Biochemist: An isoleucine stands out among the mostly polar residues of this site, offering a hydrophobic surface for a binder to rest on. The target is Filamentation induced by cAMP protein Fic-like C-terminal domain-containing protein.

Its sequence is: MKKKEVTPKVKRLLSVITGDHSRNELQQILSLKDADHFRKTYLLPAIKTGCLEMTRPDKPKSRLQKYRLTVEG

The starting minibinder is: QEISERAFVRIAARVLRRYGRRDLRGASEAERHRVRTRVAIRASRAIRARAAREGQPVDELLAGLVLRRVTLAPDAPNPEELVREIERRAQ

Predicted complex (target, then binder):
Amino acid sequence: MKKKEVTPKVKRLLSVITGDHSRNELQQILSLKDADHFRKTYLLPAIKTGCLEMTRPDKPKSRLQKYRLTVEG
Amino acid sequence: QEISERAFVRIAARVLRRYGRRDLRGASEAERHRVRTRVAIRASRAIRARAAREGQPVDELLAGLVLRRVTLAPDAPNPEELVREIERRAQ
């Protein structure tokens, strides 16, 4: 099994995903007000562990960027 | 004491009825997705507001799982039936 250890915060993020979500939607579902905290503690770690992926990886700053569960997530 | 799973389910189901009871049979997947997302946001806020009023912590993983389950059921089940099913499976 290649999956890295997943933190409780990453597990929480993964638990609320139902399809493609923008960063703002995910942050609101988790009721987190601090965008930097969400990004550093939830979003980026979920992507680094392979559980979450961008729908537009070639345009990481796109306003249309969304995130979805991978096969592993 | 933590907010009980039954209370989570009741709050989430109430939000789903309010914002998800519209007839979505002819709706696009994008519209269904927007409704599910809005319900999840509002239910999360309601659950946390309830926990704050009662001075109780929220089990964040349980909250996420309940929110996901409620939002994947667009024709909301009877909240009491959902609570009973969750409790039965926790045995």

How do they meet?

Structural biologist: The structures and all effects on binding come from computation, with nothing measured experimentally. Binder helix 2 lies across that isoleucine, I29, and reaches from target T18 to S31. Binder helix 3 runs past target K11, R12, S15 and T18. Each round starts from the best design so far, the working design, and is compared with it.

Biochemist: What does R14E+S44T do in the first round?

Structural biologist: The modelled interface deteriorates sharply, leaving no reliable placement. Binder S44, in helix 2, hydrogen-bonds to target S31 and the I29 backbone, and threonine's extra methyl may crowd that spot. But R14E also reverses a charge in helix 1, off the interface, so either could be responsible.

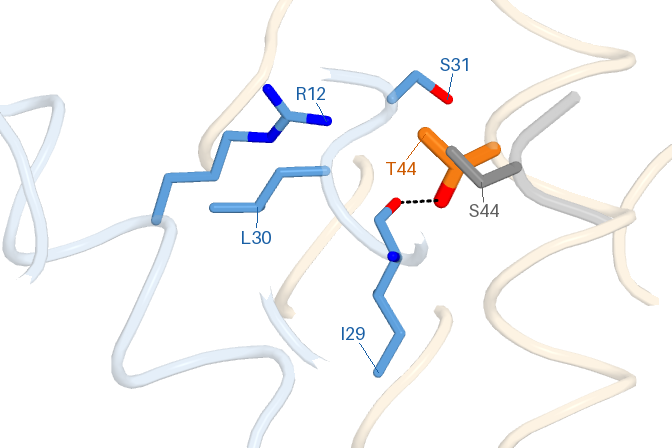
S44T is shown with the old side chain in gray, the new one in orange, and target R12, I29, L30 and S31 in blue. Each close-up shows one of several predicted models, with close polar atoms joined by dashes; the description keeps to bonds found in a majority of the models.

Biochemist: And I41P?

Structural biologist: It is far less likely to bind, by the model. Binder I41 rests against target Q28 and I29, while the variant finds no convincing position. Proline lacks the backbone NH that a helix relies on, so it probably distorts helix 2.

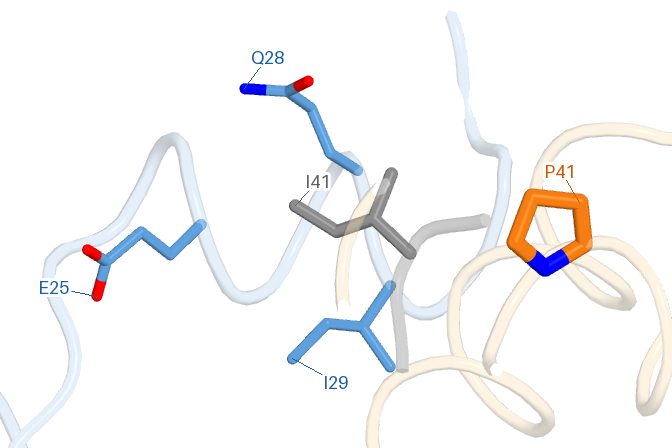
I41P is laid onto the earlier design's pose, beside target E25, Q28 and I29.

Biochemist: How about L61D+L72K, in helix 3?

Structural biologist: That is predicted to weaken binding greatly. Binder L61 lies against target K11, and binder L72 against target T18. With both charged, the complex becomes uncertain. Aspartate near lysine looks attractive, but lysine also has a hydrocarbon stem that leucine may suit better. The two effects can't be separated.

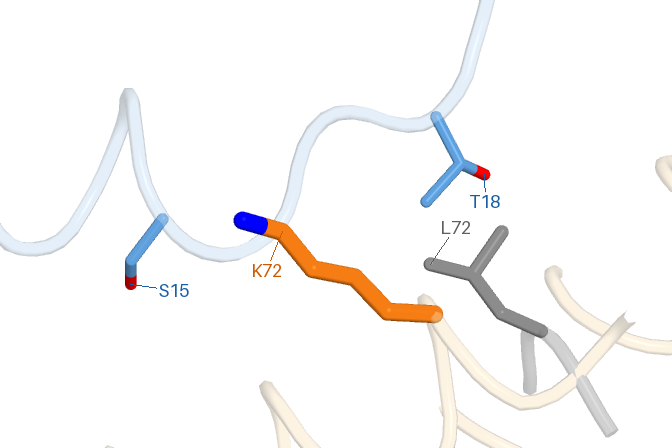
L72K appears with target S15 and T18.

Biochemist: What comes of S44G+L65F?

Structural biologist: It comes out behind in the prediction, with no dependable binding geometry. Glycine removes the hydroxyl that binder S44 offers to target I29 and S31. Binder L65, in helix 3, only grazes target S15, and a ring may fit poorly there. Either could account for the loss.

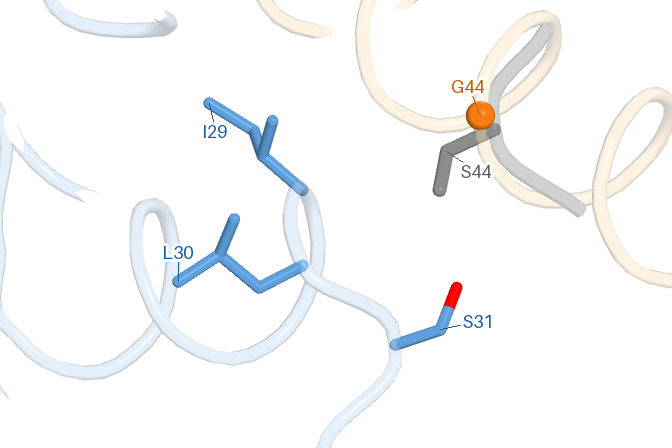
S44G is drawn with target I29, L30 and S31.

Biochemist: What about H33N, in helix 2?

Structural biologist: The modelled interface improves, and H33N enters the working design. Binder H33 hydrogen-bonds to the target backbone at T18 and D20 and leans on H21. Asparagine keeps the D20 bond and sits against target G19. Binder R36 now bonds to the T18 backbone, and binder T37 trades packing against H21 for a hydrogen bond, although binder S44 and R48 lose their bonds to target S31. The smaller polar side chain may let its neighbours settle against the target loop.

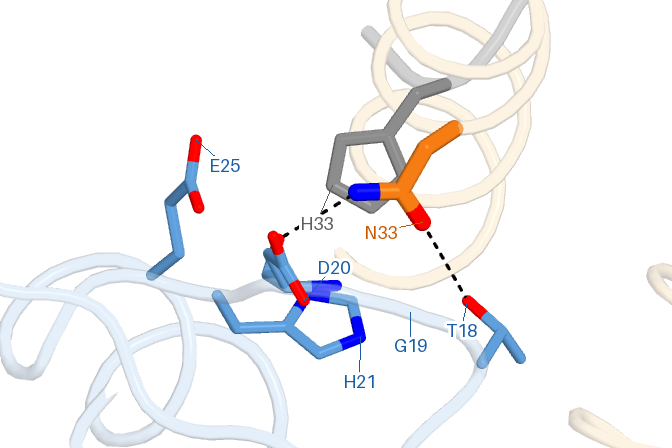
H33N is shown with target T18, G19, D20, H21 and E25.

Biochemist: Where does T71A+L82A lead?

Structural biologist: This is expected to be a much stronger binder, and both changes carry forward. Binder T71, in helix 3, only brushes target T18, while binder L82, in helix 4, has no lasting target contact. Neither alanine has one either. Elsewhere, binder R68 gains packing against T18, and binder I41 loses it against target I29. Alanine favors helices and may help the binder's shape, but the contacts don't explain so large a gain, and neither change can be credited alone.

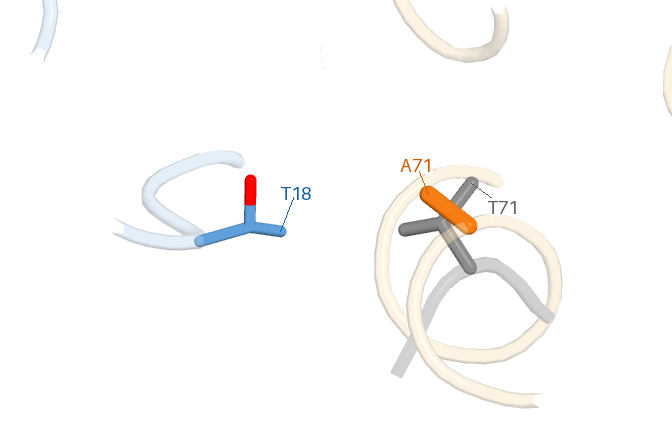
T71A appears beside target T18.

Biochemist: What happens with D23G?

Structural biologist: It falls far behind in the prediction. Neither residue at this binder loop position holds on to the target, and the only difference is that binder I41 meets target I29 again. Glycine might loosen the loop, but that is conjecture.

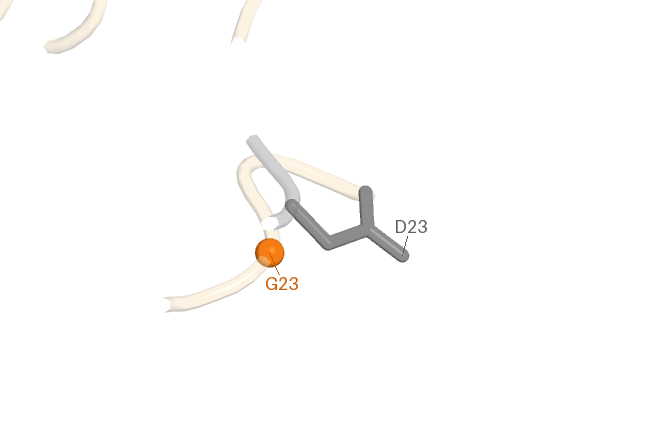
D23G is shown with no target residue near enough to draw.

Biochemist: And N33H, restoring the histidine?

Structural biologist: The reversal is predicted to weaken binding. Binder residue 33 gives up the target D20 backbone, instead touching target H21 and E25 and hydrogen-bonding to E25. Binder I41 and S44 regain their contacts with target I29 and S31, but binder T37 loses its bond to H21 and binder R68 its packing against target T18. Asparagine is thus favored in both backgrounds, perhaps because it lets T37 bond to the loop.

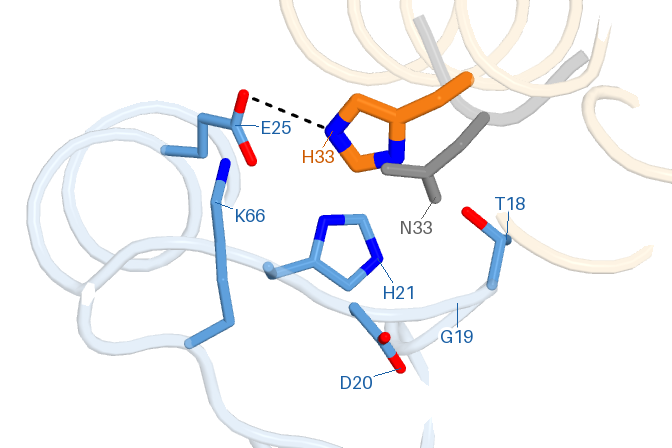
N33H is drawn with target T18, G19, D20, H21, E25 and K66.

Biochemist: How does R36L+L61V fare?

Structural biologist: By the model it is much less likely to bind, and its placement is unresolved. Binder R36, in helix 2, lies against target T18 and bonds to its backbone, a bond that leucine's side chain cannot make. Valine also shortens the reach of binder residue 61 toward target K11. This round can't apportion the damage.

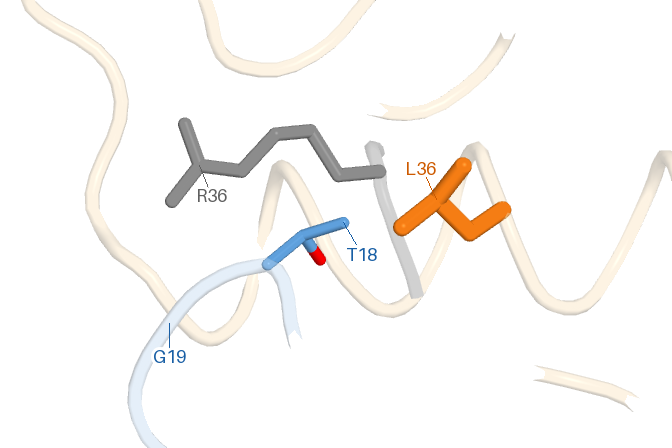
R36L is laid onto the earlier design's pose, near target T18 and G19.

Biochemist: What does S44G do by itself?

Structural biologist: The variant is expected to be a weaker binder. Binder S44 presses against target I29 and bonds to its backbone, whereas glycine hardly reaches it. Binder R48 also leaves target S31, though binder I41 regains I29. The hydroxyl probably matters, and glycine may also soften the helix.

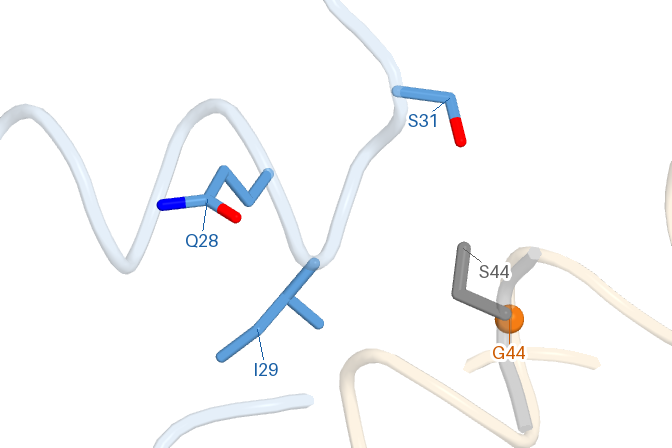
S44G appears with target Q28, I29 and S31.

Biochemist: And A40F, also in helix 2?

Structural biologist: The modelled interface deteriorates severely. Binder A40 sits directly against target I29, and with phenylalanine no trustworthy complex emerges. A hydrophobic partner suits isoleucine, but there seems to be room for a methyl group and too little for a ring.

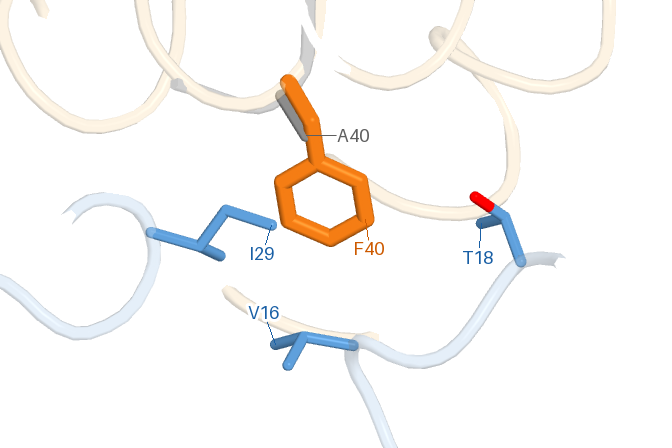
A40F is shown with target V16, T18 and I29.

Biochemist: What follows from A7E+A63L?

Structural biologist: The pair is predicted to weaken binding substantially. These positions, in binder helices 1 and 3, have no stable target contact before or after. Yet binder R36 and L65 lose their packing against target T18 and S15, respectively, while binder I41 regains target I29. One or both changes may shift how the helices sit together.

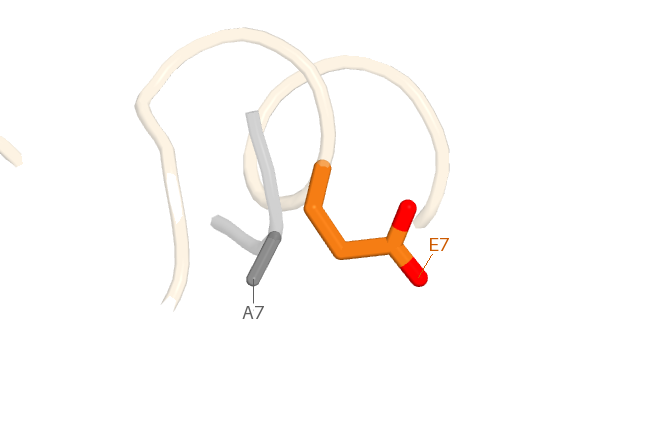
A7E is shown without target residues, as none is close enough.

Biochemist: What about I41L?

Structural biologist: It comes out behind in the prediction. In the working design, binder I41 touches target Q28, while leucine touches both Q28 and I29. The added contact brings no net benefit, and the contacts leave the preference for isoleucine unexplained.

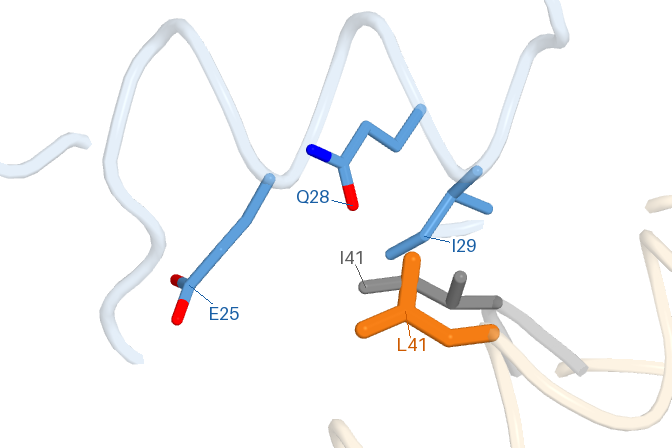
I41L is drawn beside target E25, Q28 and I29.

Biochemist: And G64P, in helix 3?

Structural biologist: The modelled interface deteriorates. Binder G64 skims target S15 and V16, and proline instead meets target R12. Along that helix, binder L61, L65 and R68 lose their packing against target K11, S15 and T18, respectively. Proline plausibly bends the helix or props it away.

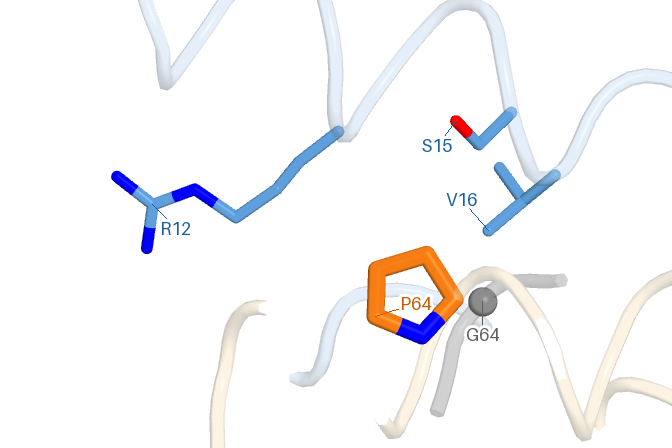
G64P appears with target R12, S15 and V16.

Biochemist: How does R22P+R89E turn out?

Structural biologist: It is expected to be a far weaker binder. Binder residue 22, in a loop, and residue 89, in helix 4, make no persistent target contact in either form, and only binder I41's return to target I29 differs. A stiffer loop or altered charge could matter, but the interface offers no clear explanation.

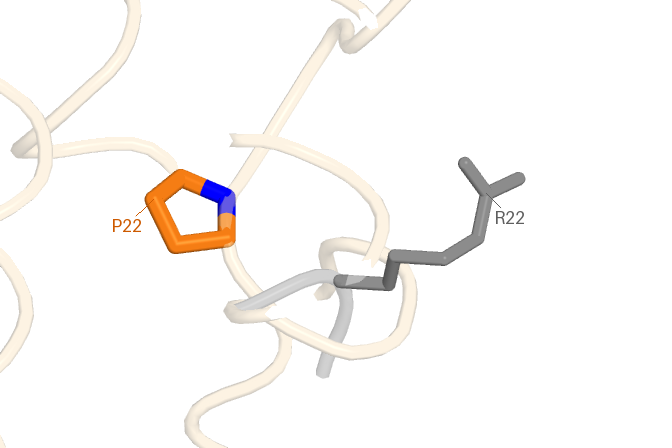
R22P is shown with the old binder laid onto the new pose and no target residue close enough to draw.

Biochemist: What does T37Q+I41Y do?

Structural biologist: Binding becomes much less likely, by the model. Binder T37 hydrogen-bonds to target H21 and rests on target E25, and binder I41 rests on target Q28. With both enlarged, the binder has no well-defined position. Either replacement could overcrowd this face of helix 2.

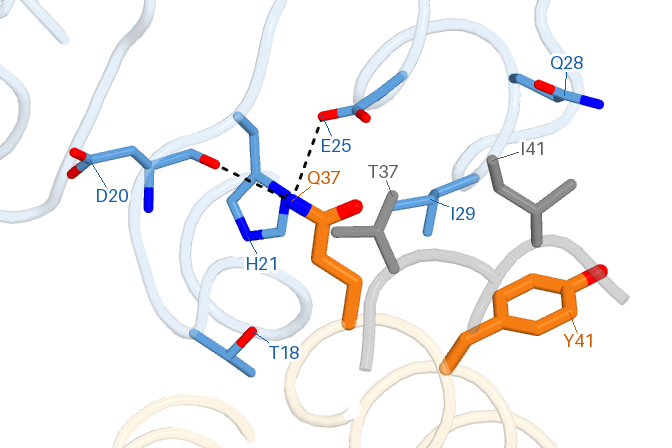
T37Q+I41Y is drawn with target T18, D20, H21, E25, Q28 and I29.

Biochemist: And R36L alone?

Structural biologist: It lands far behind in the prediction. Without binder R36, which lies along target T18 and bonds to its backbone, no credible arrangement remains. So this change is damaging even without L61V, which suggests that a shorter, purely hydrophobic side chain cannot replace arginine's reach and hydrogen bonding.

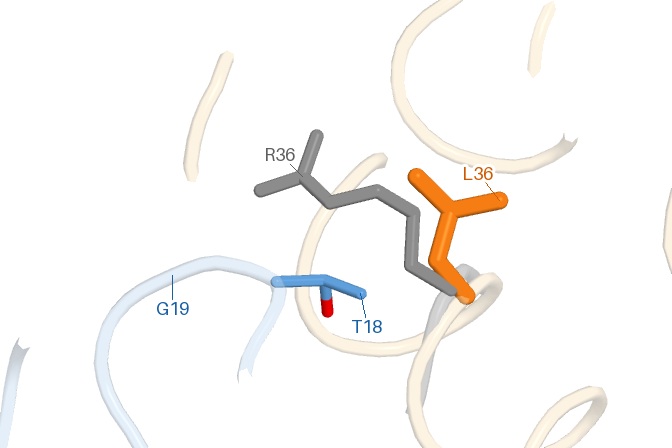
R36L appears beside target T18 and G19.

Biochemist: Which design is best overall?

Structural biologist: The one carrying H33N+T71A+L82A. It comes out far ahead of the start in the prediction, and its interface is modelled with confidence.

Its sequence is: QEISERAFVRIAARVLRRYGRRDLRGASEAERNRVRTRVAIRASRAIRARAAREGQPVDELLAGLVLRRVALAPDAPNPEEAVREIERRAQ

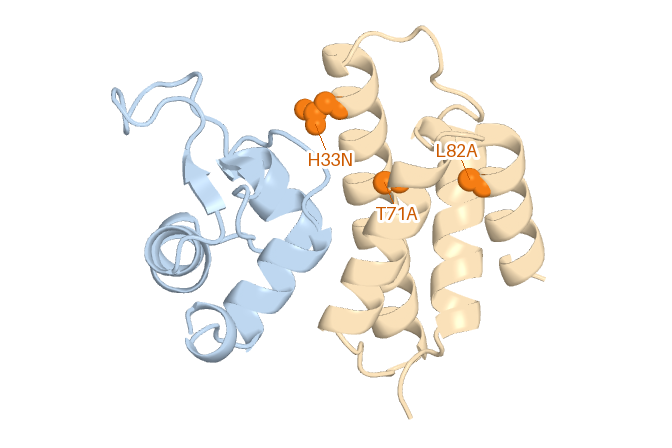
The whole final complex is shown with the target in pale blue, the binder in pale orange and the side chains of H33N+T71A+L82A as orange spheres.

Biochemist: So what does this target want from a binder?

Structural biologist: The predictions favor a helix 2 that hydrogen-bonds to the target loop, with binder N33 and R36 reaching the backbone of target D20 and T18, and binder T37 reaching target H21. Against target I29 they favor small residues, binder A40 for packing and S44 for its backbone bond, with binder I41 beside target Q28.

On helix 3, the favored design keeps binder L61, L65, R68 and L72 along target K11, S15 and T18, plus a salt bridge from binder E60 to target R12, though none of these is tested alone. Alanines at binder positions 71 and 82 are favored as a pair.

The predictions argue against proline in either contacting helix and, on the binder, against histidine at 33, leucine at 36, a bulky ring at 40 and glycine at 44. Positions away from the interface also need care, since even one loop change can greatly weaken predicted binding.